# An antibody Fv against an addiction module antitoxin

A tryptophan set in a loop is the most distinctive residue of this site on an addiction module antitoxin from Pseudomonadota. Nearby, strands and a helical stretch present a mixture of aliphatic and charged side chains. Every structure and outcome described here is computed, and none is measured.

Target sequence: MTRVSKEFIHEGRYCAEVQVELIEDDTAWSPYLSPAEVRKLECAREALRRGDLTEAAKYGRVFELMPVAAE

Starting Fv: VH: EVQLVQSGAEVKKPGESLKISCKGSGYTFSIYWTAWVRQMPGKGLEWMGMIWLLLSDIRYSPSFQGQVTISADKSITTAYLQWSSLKASDTAMYYCARPGLYPSDGIEYWGQGTLVTVSS VL: DIVMTQTPLSSPVTLGQPASISCRSSQSLLDSKGNNLLSWLQQRPGQPPRLLIYKASTRASGVPDRFSGSGAGTDFTLKISRVEAEDVGVYYCMQSLELPVTFGGGTKVEIK

Predicted starting complex, target first:
């Protein structure tokens, strides 16, 4: 069984919305991320950390976080 | 580099509340379980439970269900272990740990431990 | 719950000599993928646990090859081929097949 979820990765001024597939089975540890989904999330996180928004956007929608109000 | 850094030692009296913390860094915090393990003085290891933020999933050992609260704050990559009313029998070392992605991977990363002493 | 039983409770060893630790589980630790979900942890005095072995026989990164794990099903063994001073501590087996995760009672290795 497979479930789809969204993970929001926040690094500094940036956030990425990354969709991932979860594998469900009957074991007590279920559900799981596949190694490929884990790599996708880690690549997105690392791209955001170094400010590479073009690379981050390959994995999902990228947002820049702005303060709502000045002092 | 993966690190788990726990809050400092605590000396408390019976009946007081307590919340200890475990900050994870060097990895995507939400995609790994964070576990809590108790070690009473001179005793072995006891798995208390674990939390997975991706699905907001919390699993307790039956021995600790209802005795402690496990929680986390994703924005600061920190997991918590909390008591509403401490007992002298809660005196122990408490470790946080990060299991691998799969049960077969064991538990490779451990925090330094938080010593909690509860005495009159 | 899966009960994990370790023997011996204490293992005094002369430097350079082998040590052997046994762990028995109350039920098979073999999963549907053919892995035995048994790990060995080392806890040196005053330190947190350290992963030595997972999947019964796979050494974790940075673990010296004098540590080896063997066994399957319900019976597992950790061996230290030549005990060094830094190997002093308590060793635990751990199963992760089912929740709750459970540990053996520990084996203290010490230099005599």
């Amino acid at each position: 069984m497979t479930r789809v979820s969204k993970e929001f990765i926040h690094e500094g001024r940036y956030c990425a919305e990354v969709q991932v597939e979860l594998i469900e089975d009957d074991t007590a540890w279920s559900p799981y991320l596949s190694p490929a989904e884990v790599r996708k999330l880690e690549c997105a996180r690392e791209a955001l950390r170094r400010g590479d928004l073009t690379e981050a956007a390959k994995y999902g929608r990228v947002f820049e976080l702005m303060p709502v109000a000045a002092e | 580099e993966v690190q788990l850094v726990q809050s400092g030692a605590e000396v408390k009296k019976p009946g007081e509340s307590l919340k200890i913390s475990c900050k994870g860094s060097g990895y995507t915090f939400s995609i790994y379980w964070t576990a809590w393990v108790r070690q009473m003085p001179g005793k072995g290891l006891e798995w208390m439970g674990m939390i997975w933020l991706l699905l907001s999933d919390i699993r307790y050992s039956p021995s600790f269900q209802g005795q402690v609260t496990i929680s986390a704050d994703k924005s600061i990559t920190t997991a918590y272990l909390q008591w509403s009313s401490l007992k002298a029998s809660d005196t122990a070392m408490y470790y946080c740990a990060r299991p691998g992605l799969y049960p077969s991977d064991g538990i490779e990363y451990w925090g330094q431990g938080t010593l909690v002493t509860v005495s009159s | 719950d899966i009960v994990m039983t370790q023997t011996p409770l204490s293992s005094p060893v002369t430097l350079g000599q082998p040590a052997s630790i046994s762990c028995r589980s109350s039920q098979s630790l073999l999963d549907s993928k053919g892995n035995n979900l048994l790990s060995w942890l080392q806890q040196r005095p005053g330190q947190p646990p350290r992963l030595l072995i997972y999947k019964a026989s796979t050494r974790a990164s940075g673990v010296p090859d004098r540590f080896s794990g063997s066994g399957a099903g319900t019976d597992f063994t950790l061996k230290i081929s030549r005990v060094e001073a830094e190997d002093v501590g308590v060793y635990y087996c751990m199963q992760s097949l089912e929740l709750p995760v459970t540990f053996g009672g520990g084996t203290k290795v010490e230099i005599k």

Antibody residues carry H: or L: for the heavy or light chain and are numbered sequentially along each. Residues without a prefix belong to the target.

In the starting model, the loop tryptophan, W29, lies against H:M50, H:P103 and L:L99. CDR-H1 meets the helix at V38, L41 and E42, while CDR-H2 covers L22, P31 and L33. Each mutant is compared with the baseline, the best design so far.

## H:G26→D / H:R59→V

This pair underperforms the starting design in silico. In CDR-H2, H:R59 hydrogen-bonds to the backbone of A28 and S30, whereas the short, nonpolar valine makes no lasting contact. In CDR-H1, H:D26 only grazes R45 and R49. The lost bonds are a plausible cause, though the replacements are not separated.

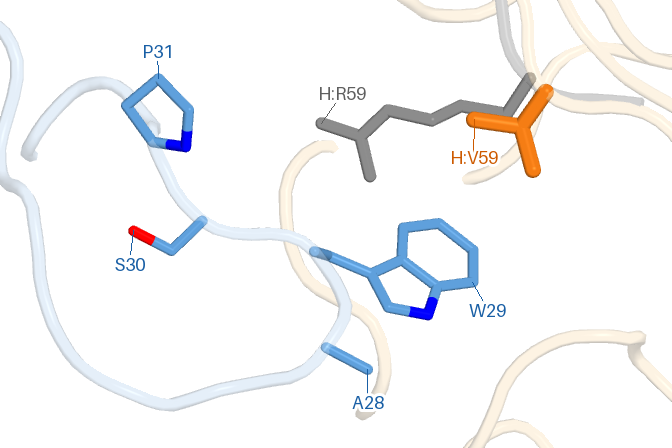
H:R59→V beside target A28, W29, S30 and P31, with the old side chain gray, the new one orange and the target blue. Only one of the repeated predictions is pictured each time, with dashes for its possible hydrogen bonds; only those that persist from model to model count as bonds in the text.

## H:R59→N

Asparagine here is predicted to diminish binding. Although polar, it is probably too short to reach the backbone that arginine holds. H:W33 gains a bond to the backbone of W29, but L:S96 and L:L99 lose their contacts with that residue.

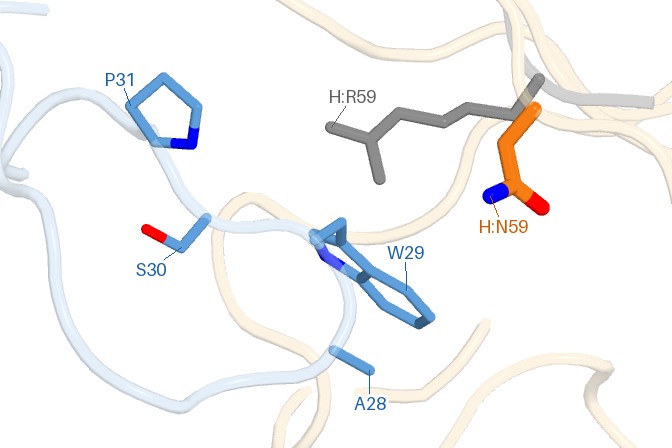
H:R59→N beside target residues A28 to P31.

## H:W33→Y / H:P103→I

This mutant is inferior by the score. Tyrosine in CDR-H1 rests against W29, which H:W33 only brushes, and isoleucine in CDR-H3 keeps the proline's contact with it. The contacts do not explain the decline.

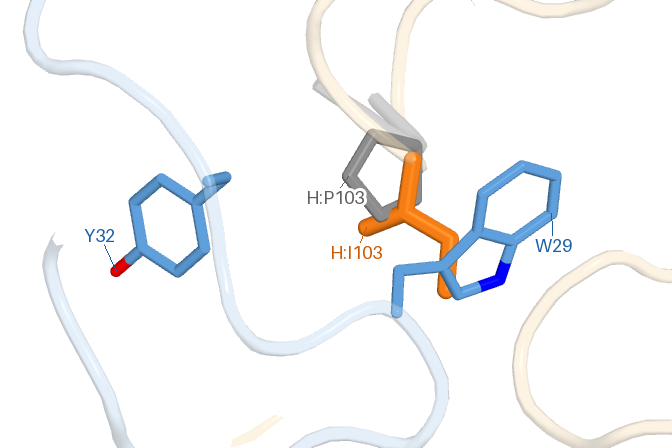
H:P103→I with target W29 and Y32.

## H:T28→Y / H:I31→H

Together, these CDR-H1 replacements underperform in silico. H:Y28 gives up threonine's hydrogen bonds to E42, instead lying against E42 and R45 and bonding to E46. The more polar H:H31 keeps V38 and L41 but loses L33, and the bond from H:S30 to E7 disappears. Two rings may be hard to accommodate here, but neither can be blamed alone.

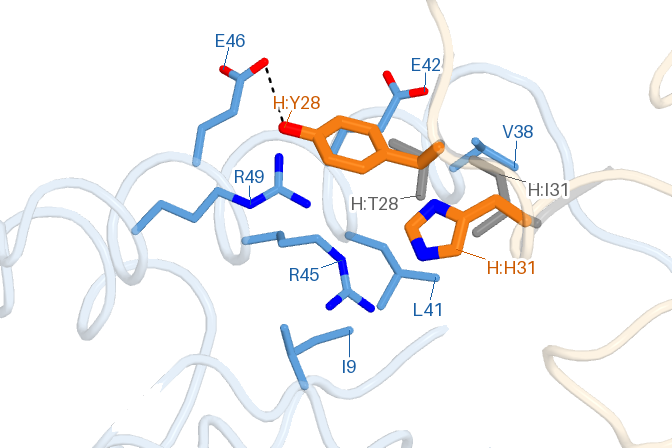
H:T28→Y / H:I31→H near target V38, L41, E42, R45 and E46, with the old binder laid onto the new pose.

## L:L99→Y

Tyrosine at this CDR-L3 position is predicted to boost binding, and the mutant becomes the baseline. Leucine touches A28 and W29, and tyrosine only A28, so the benefit may be indirect. H:W33 now meets S30 and bonds to the backbone of P31, while H:W52 reaches the target's Y32. In exchange, H:L54 loses L22, H:L55 loses P31, and H:R59 loses its bond to A28.

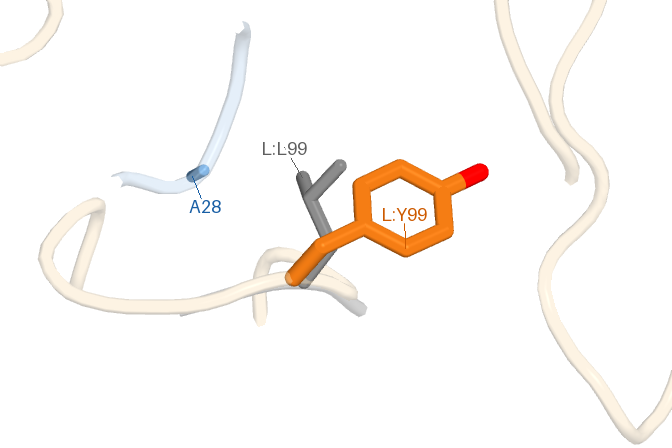
L:L99→Y beside target A28, with the old binder laid onto the new pose.

## H:R59→S

Serine leaves predicted binding about the same and is not kept. In this baseline the arginine only skims A28 and S30, and serine has no steady partner. Removing arginine seems costly only when its backbone bonds are in place.

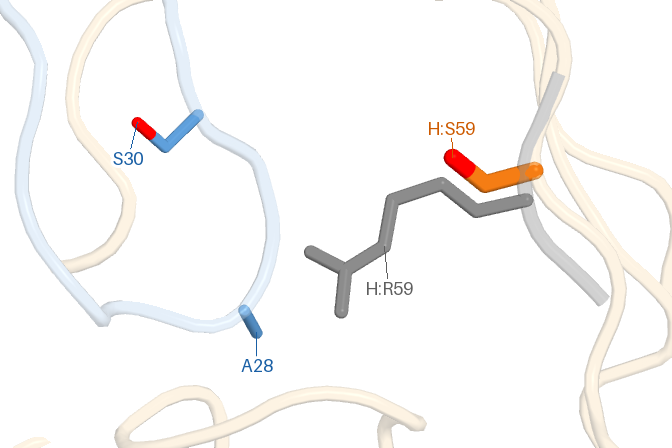
H:R59→S with target A28 and S30.

## H:L101→M

By the score, methionine is inferior at this CDR-H3 position. H:L101 touches P35 and V38 and bonds through its backbone to W29. Methionine retains only V38, and H:L54 loses L33. Branched leucine may fit the start of the helix better than a flexible, unbranched chain.

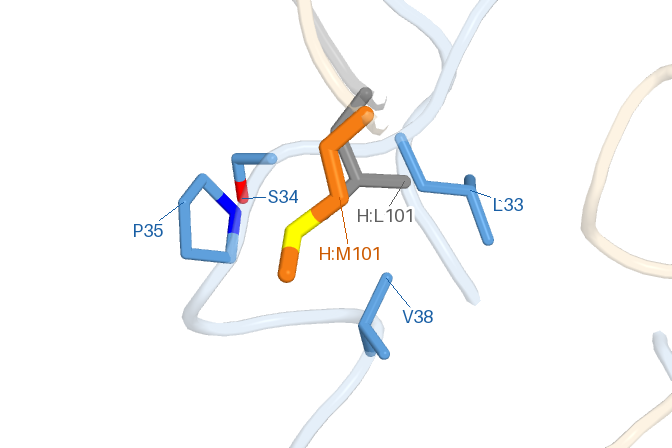
H:L101→M with target L33, S34, P35 and V38.

## H:D105→P

The proline mutant outperforms the baseline in silico and is carried forward. Aspartate at this CDR-H3 position has no stable target contact, whereas proline lies against W29, plausibly giving the indole a better, nonpolar neighbor. The pose also shifts: H:T28 regains its bonds to E42 and H:L55 reaches R3, while H:W33 releases S30 and P31.

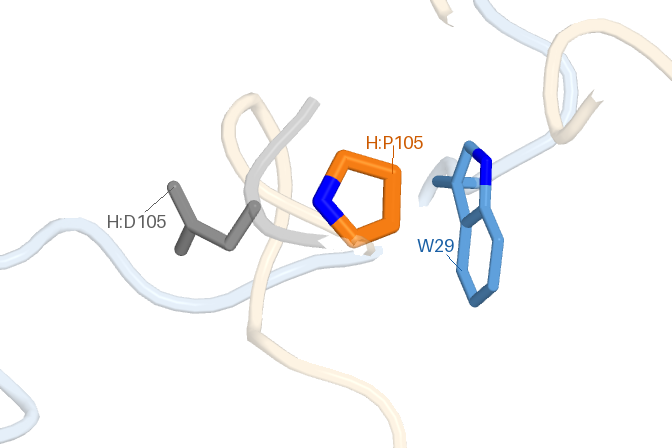
H:D105→P beside target W29, with the old binder laid onto the new pose.

## H:T28→N

This replacement is level with the baseline by the score, so threonine stays. Asparagine preserves the backbone hydrogen bond to E42 but loses the side-chain one, and H:S30 lets go of E7. These lost bonds appear to contribute little on balance.

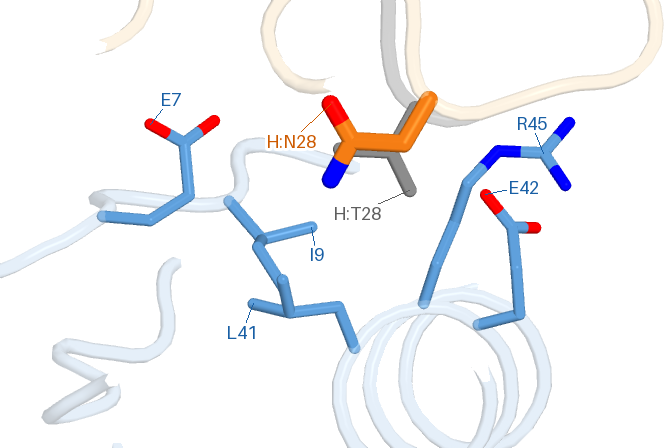
H:T28→N among target E7, I9, L41, E42 and R45.

## H:Y102→M

Predicted binding diminishes with methionine at this CDR-H3 position. Tyrosine spans the target's T27, W29 and Y32, and methionine misses T27. Although H:W33 gains bonds to the loop backbone, H:L54 and H:L55 lose contacts. A broad ring probably covers this loop better than a slender chain.

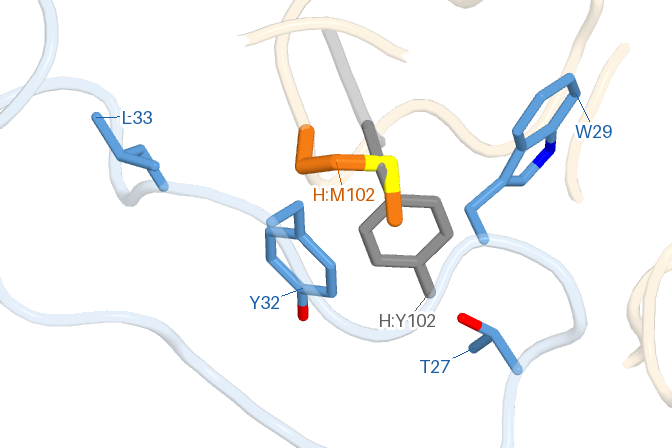
H:Y102→M with target T27, W29, Y32 and L33.

## H:Y32→K / L:L97→D

This double mutant underperforms in silico by a wide margin. Both positions make only glancing contacts before and after, the first with the helix and the second with the loop. Elsewhere, H:T28 loses its bonds to E42. The new aspartate may be repelled by nearby D26, or losing the tyrosine may unsettle CDR-H1, but the pair cannot distinguish these possibilities.

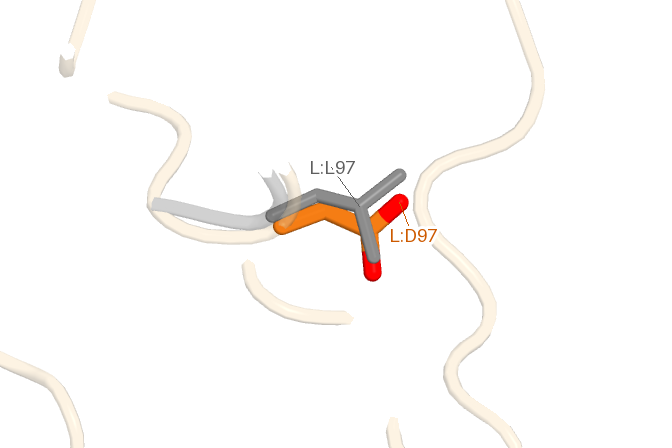
L:L97→D, with the old binder laid onto the new pose and no target residue close enough to be drawn.

## H:Y27→R

Arginine in this part of CDR-H1 is predicted to diminish binding sharply. It lies against E42, where tyrosine only brushes E42 and R45. However, the pose shifts, breaking the H:T28 side-chain bond to E42 and parting H:S30 from E7 and H:I31 from L33. The aromatic ring may serve mainly to support the shape of CDR-H1.

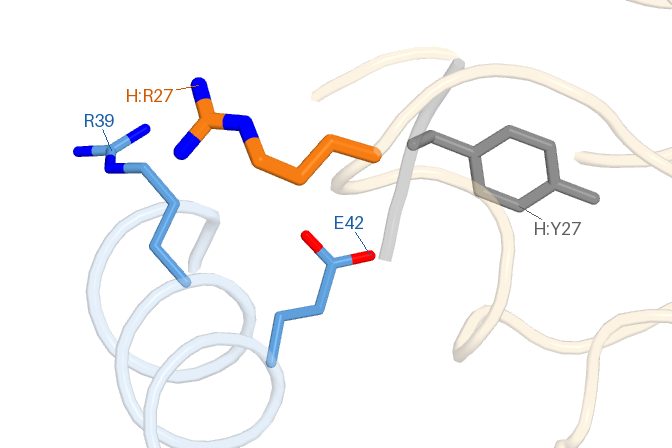
H:Y27→R near target R39 and E42, with the old binder laid onto the new pose.

## H:T28→I / H:I31→A

This pair is superior by the score and becomes the baseline. H:I28 trades hydrogen bonds to E42 for packing against I9, L41, E42 and R45, whose aliphatic portions suit isoleucine. H:A31 keeps only V38, giving up L33 and L41. Meanwhile H:W52 picks up L33, H:Y32 meets V38, and the backbone of H:Y27 bonds to R45.

The contrast with the tyrosine and histidine pair suggests that this surface favors compact nonpolar side chains, though neither replacement can take the credit alone.

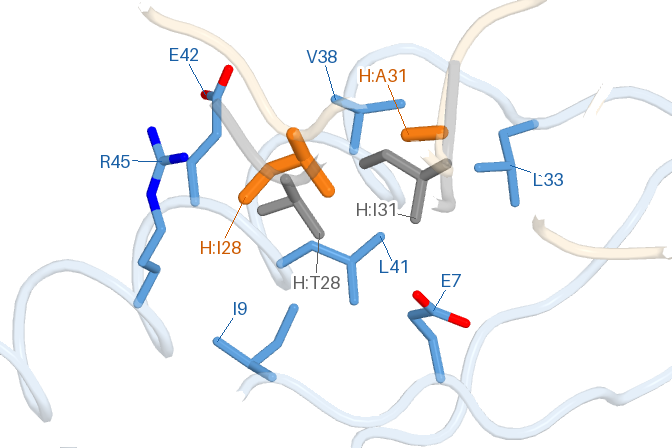
H:T28→I / H:I31→A among target I9, L33, V38, L41, E42 and R45.

## L:K33→D

Reversing this CDR-L1 charge makes little difference in silico, and lysine is retained. Its salt bridge to D25 vanishes, and aspartate finds no steady partner. New bonds from H:W33 and H:G100 to the target loop may compensate, or the bridge may simply be worth little.

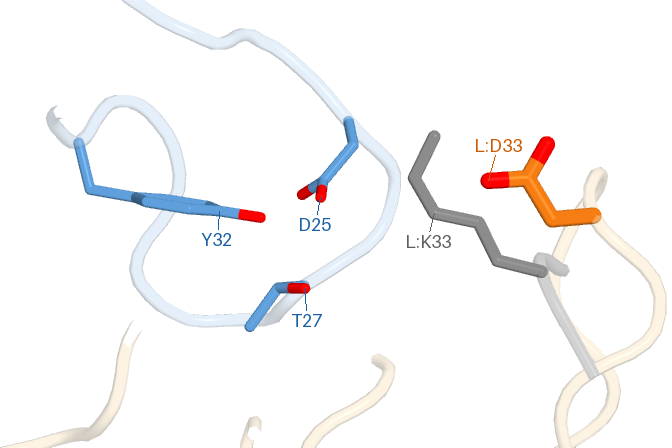
L:K33→D with target D25, T27 and Y32.

## H:Y27→F

Phenylalanine roughly matches the baseline by the score and is not adopted. The backbone bond to R45 persists. Set beside the arginine mutant, this suggests that the ring matters and its hydroxyl is dispensable.

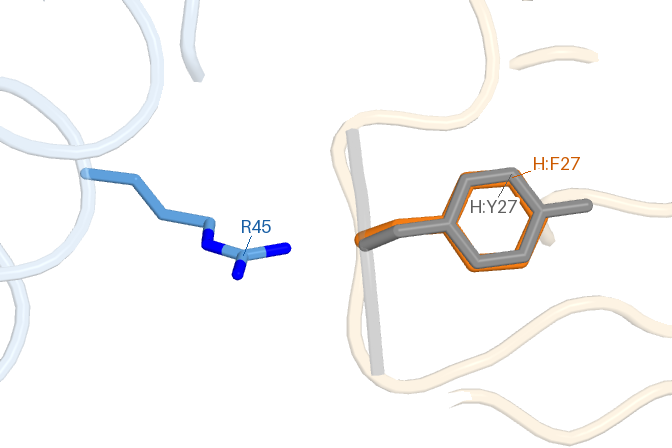
H:Y27→F beside target R45.

## The resulting design

The best design combines H:T28→I / H:I31→A / H:D105→P / L:L99→Y. It far outperforms the starting Fv in silico, and its interface is predicted with confidence.

Final Fv: VH: EVQLVQSGAEVKKPGESLKISCKGSGYIFSAYWTAWVRQMPGKGLEWMGMIWLLLSDIRYSPSFQGQVTISADKSITTAYLQWSSLKASDTAMYYCARPGLYPSPGIEYWGQGTLVTVSS VL: DIVMTQTPLSSPVTLGQPASISCRSSQSLLDSKGNNLLSWLQQRPGQPPRLLIYKASTRASGVPDRFSGSGAGTDFTLKISRVEAEDVGVYYCMQSLEYPVTFGGGTKVEIK

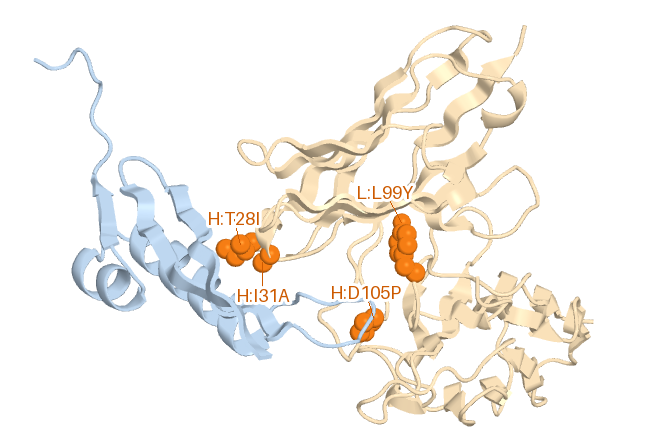
The whole final complex, with the target pale blue, the binder pale orange and side chains that differ from the start as orange spheres.

## What this target wants from a binder

The predictions favor a largely nonpolar enclosure for W29, built from H:W33, H:M50, H:P99, H:Y102 and H:P105, with a backbone bond from L:S96. Proline is preferred to aspartate at H:105 and tyrosine to methionine at H:102. Tyrosine at L:99 seems to help indirectly.

Along the helix, they favor isoleucine at H:28 paired with alanine at H:31, leucine at H:101, and an aromatic ring at H:27. In CDR-H2, H:R59 is worth keeping wherever it reaches the loop backbone. H:W52, H:L54 and H:L55 cover the patch around L22, and framework H:K74 forms a salt bridge with E7, though these positions are untested.

The predictions disfavor arginine at H:27, methionine at H:101 or H:102, and the pairs H:T28→Y / H:I31→H, H:W33→Y / H:P103→I and especially H:Y32→K / L:L97→D. Despite the charged residues around this site, no mutant that introduces a charged side chain improves predicted binding, and every gain comes with nonpolar or aromatic replacements.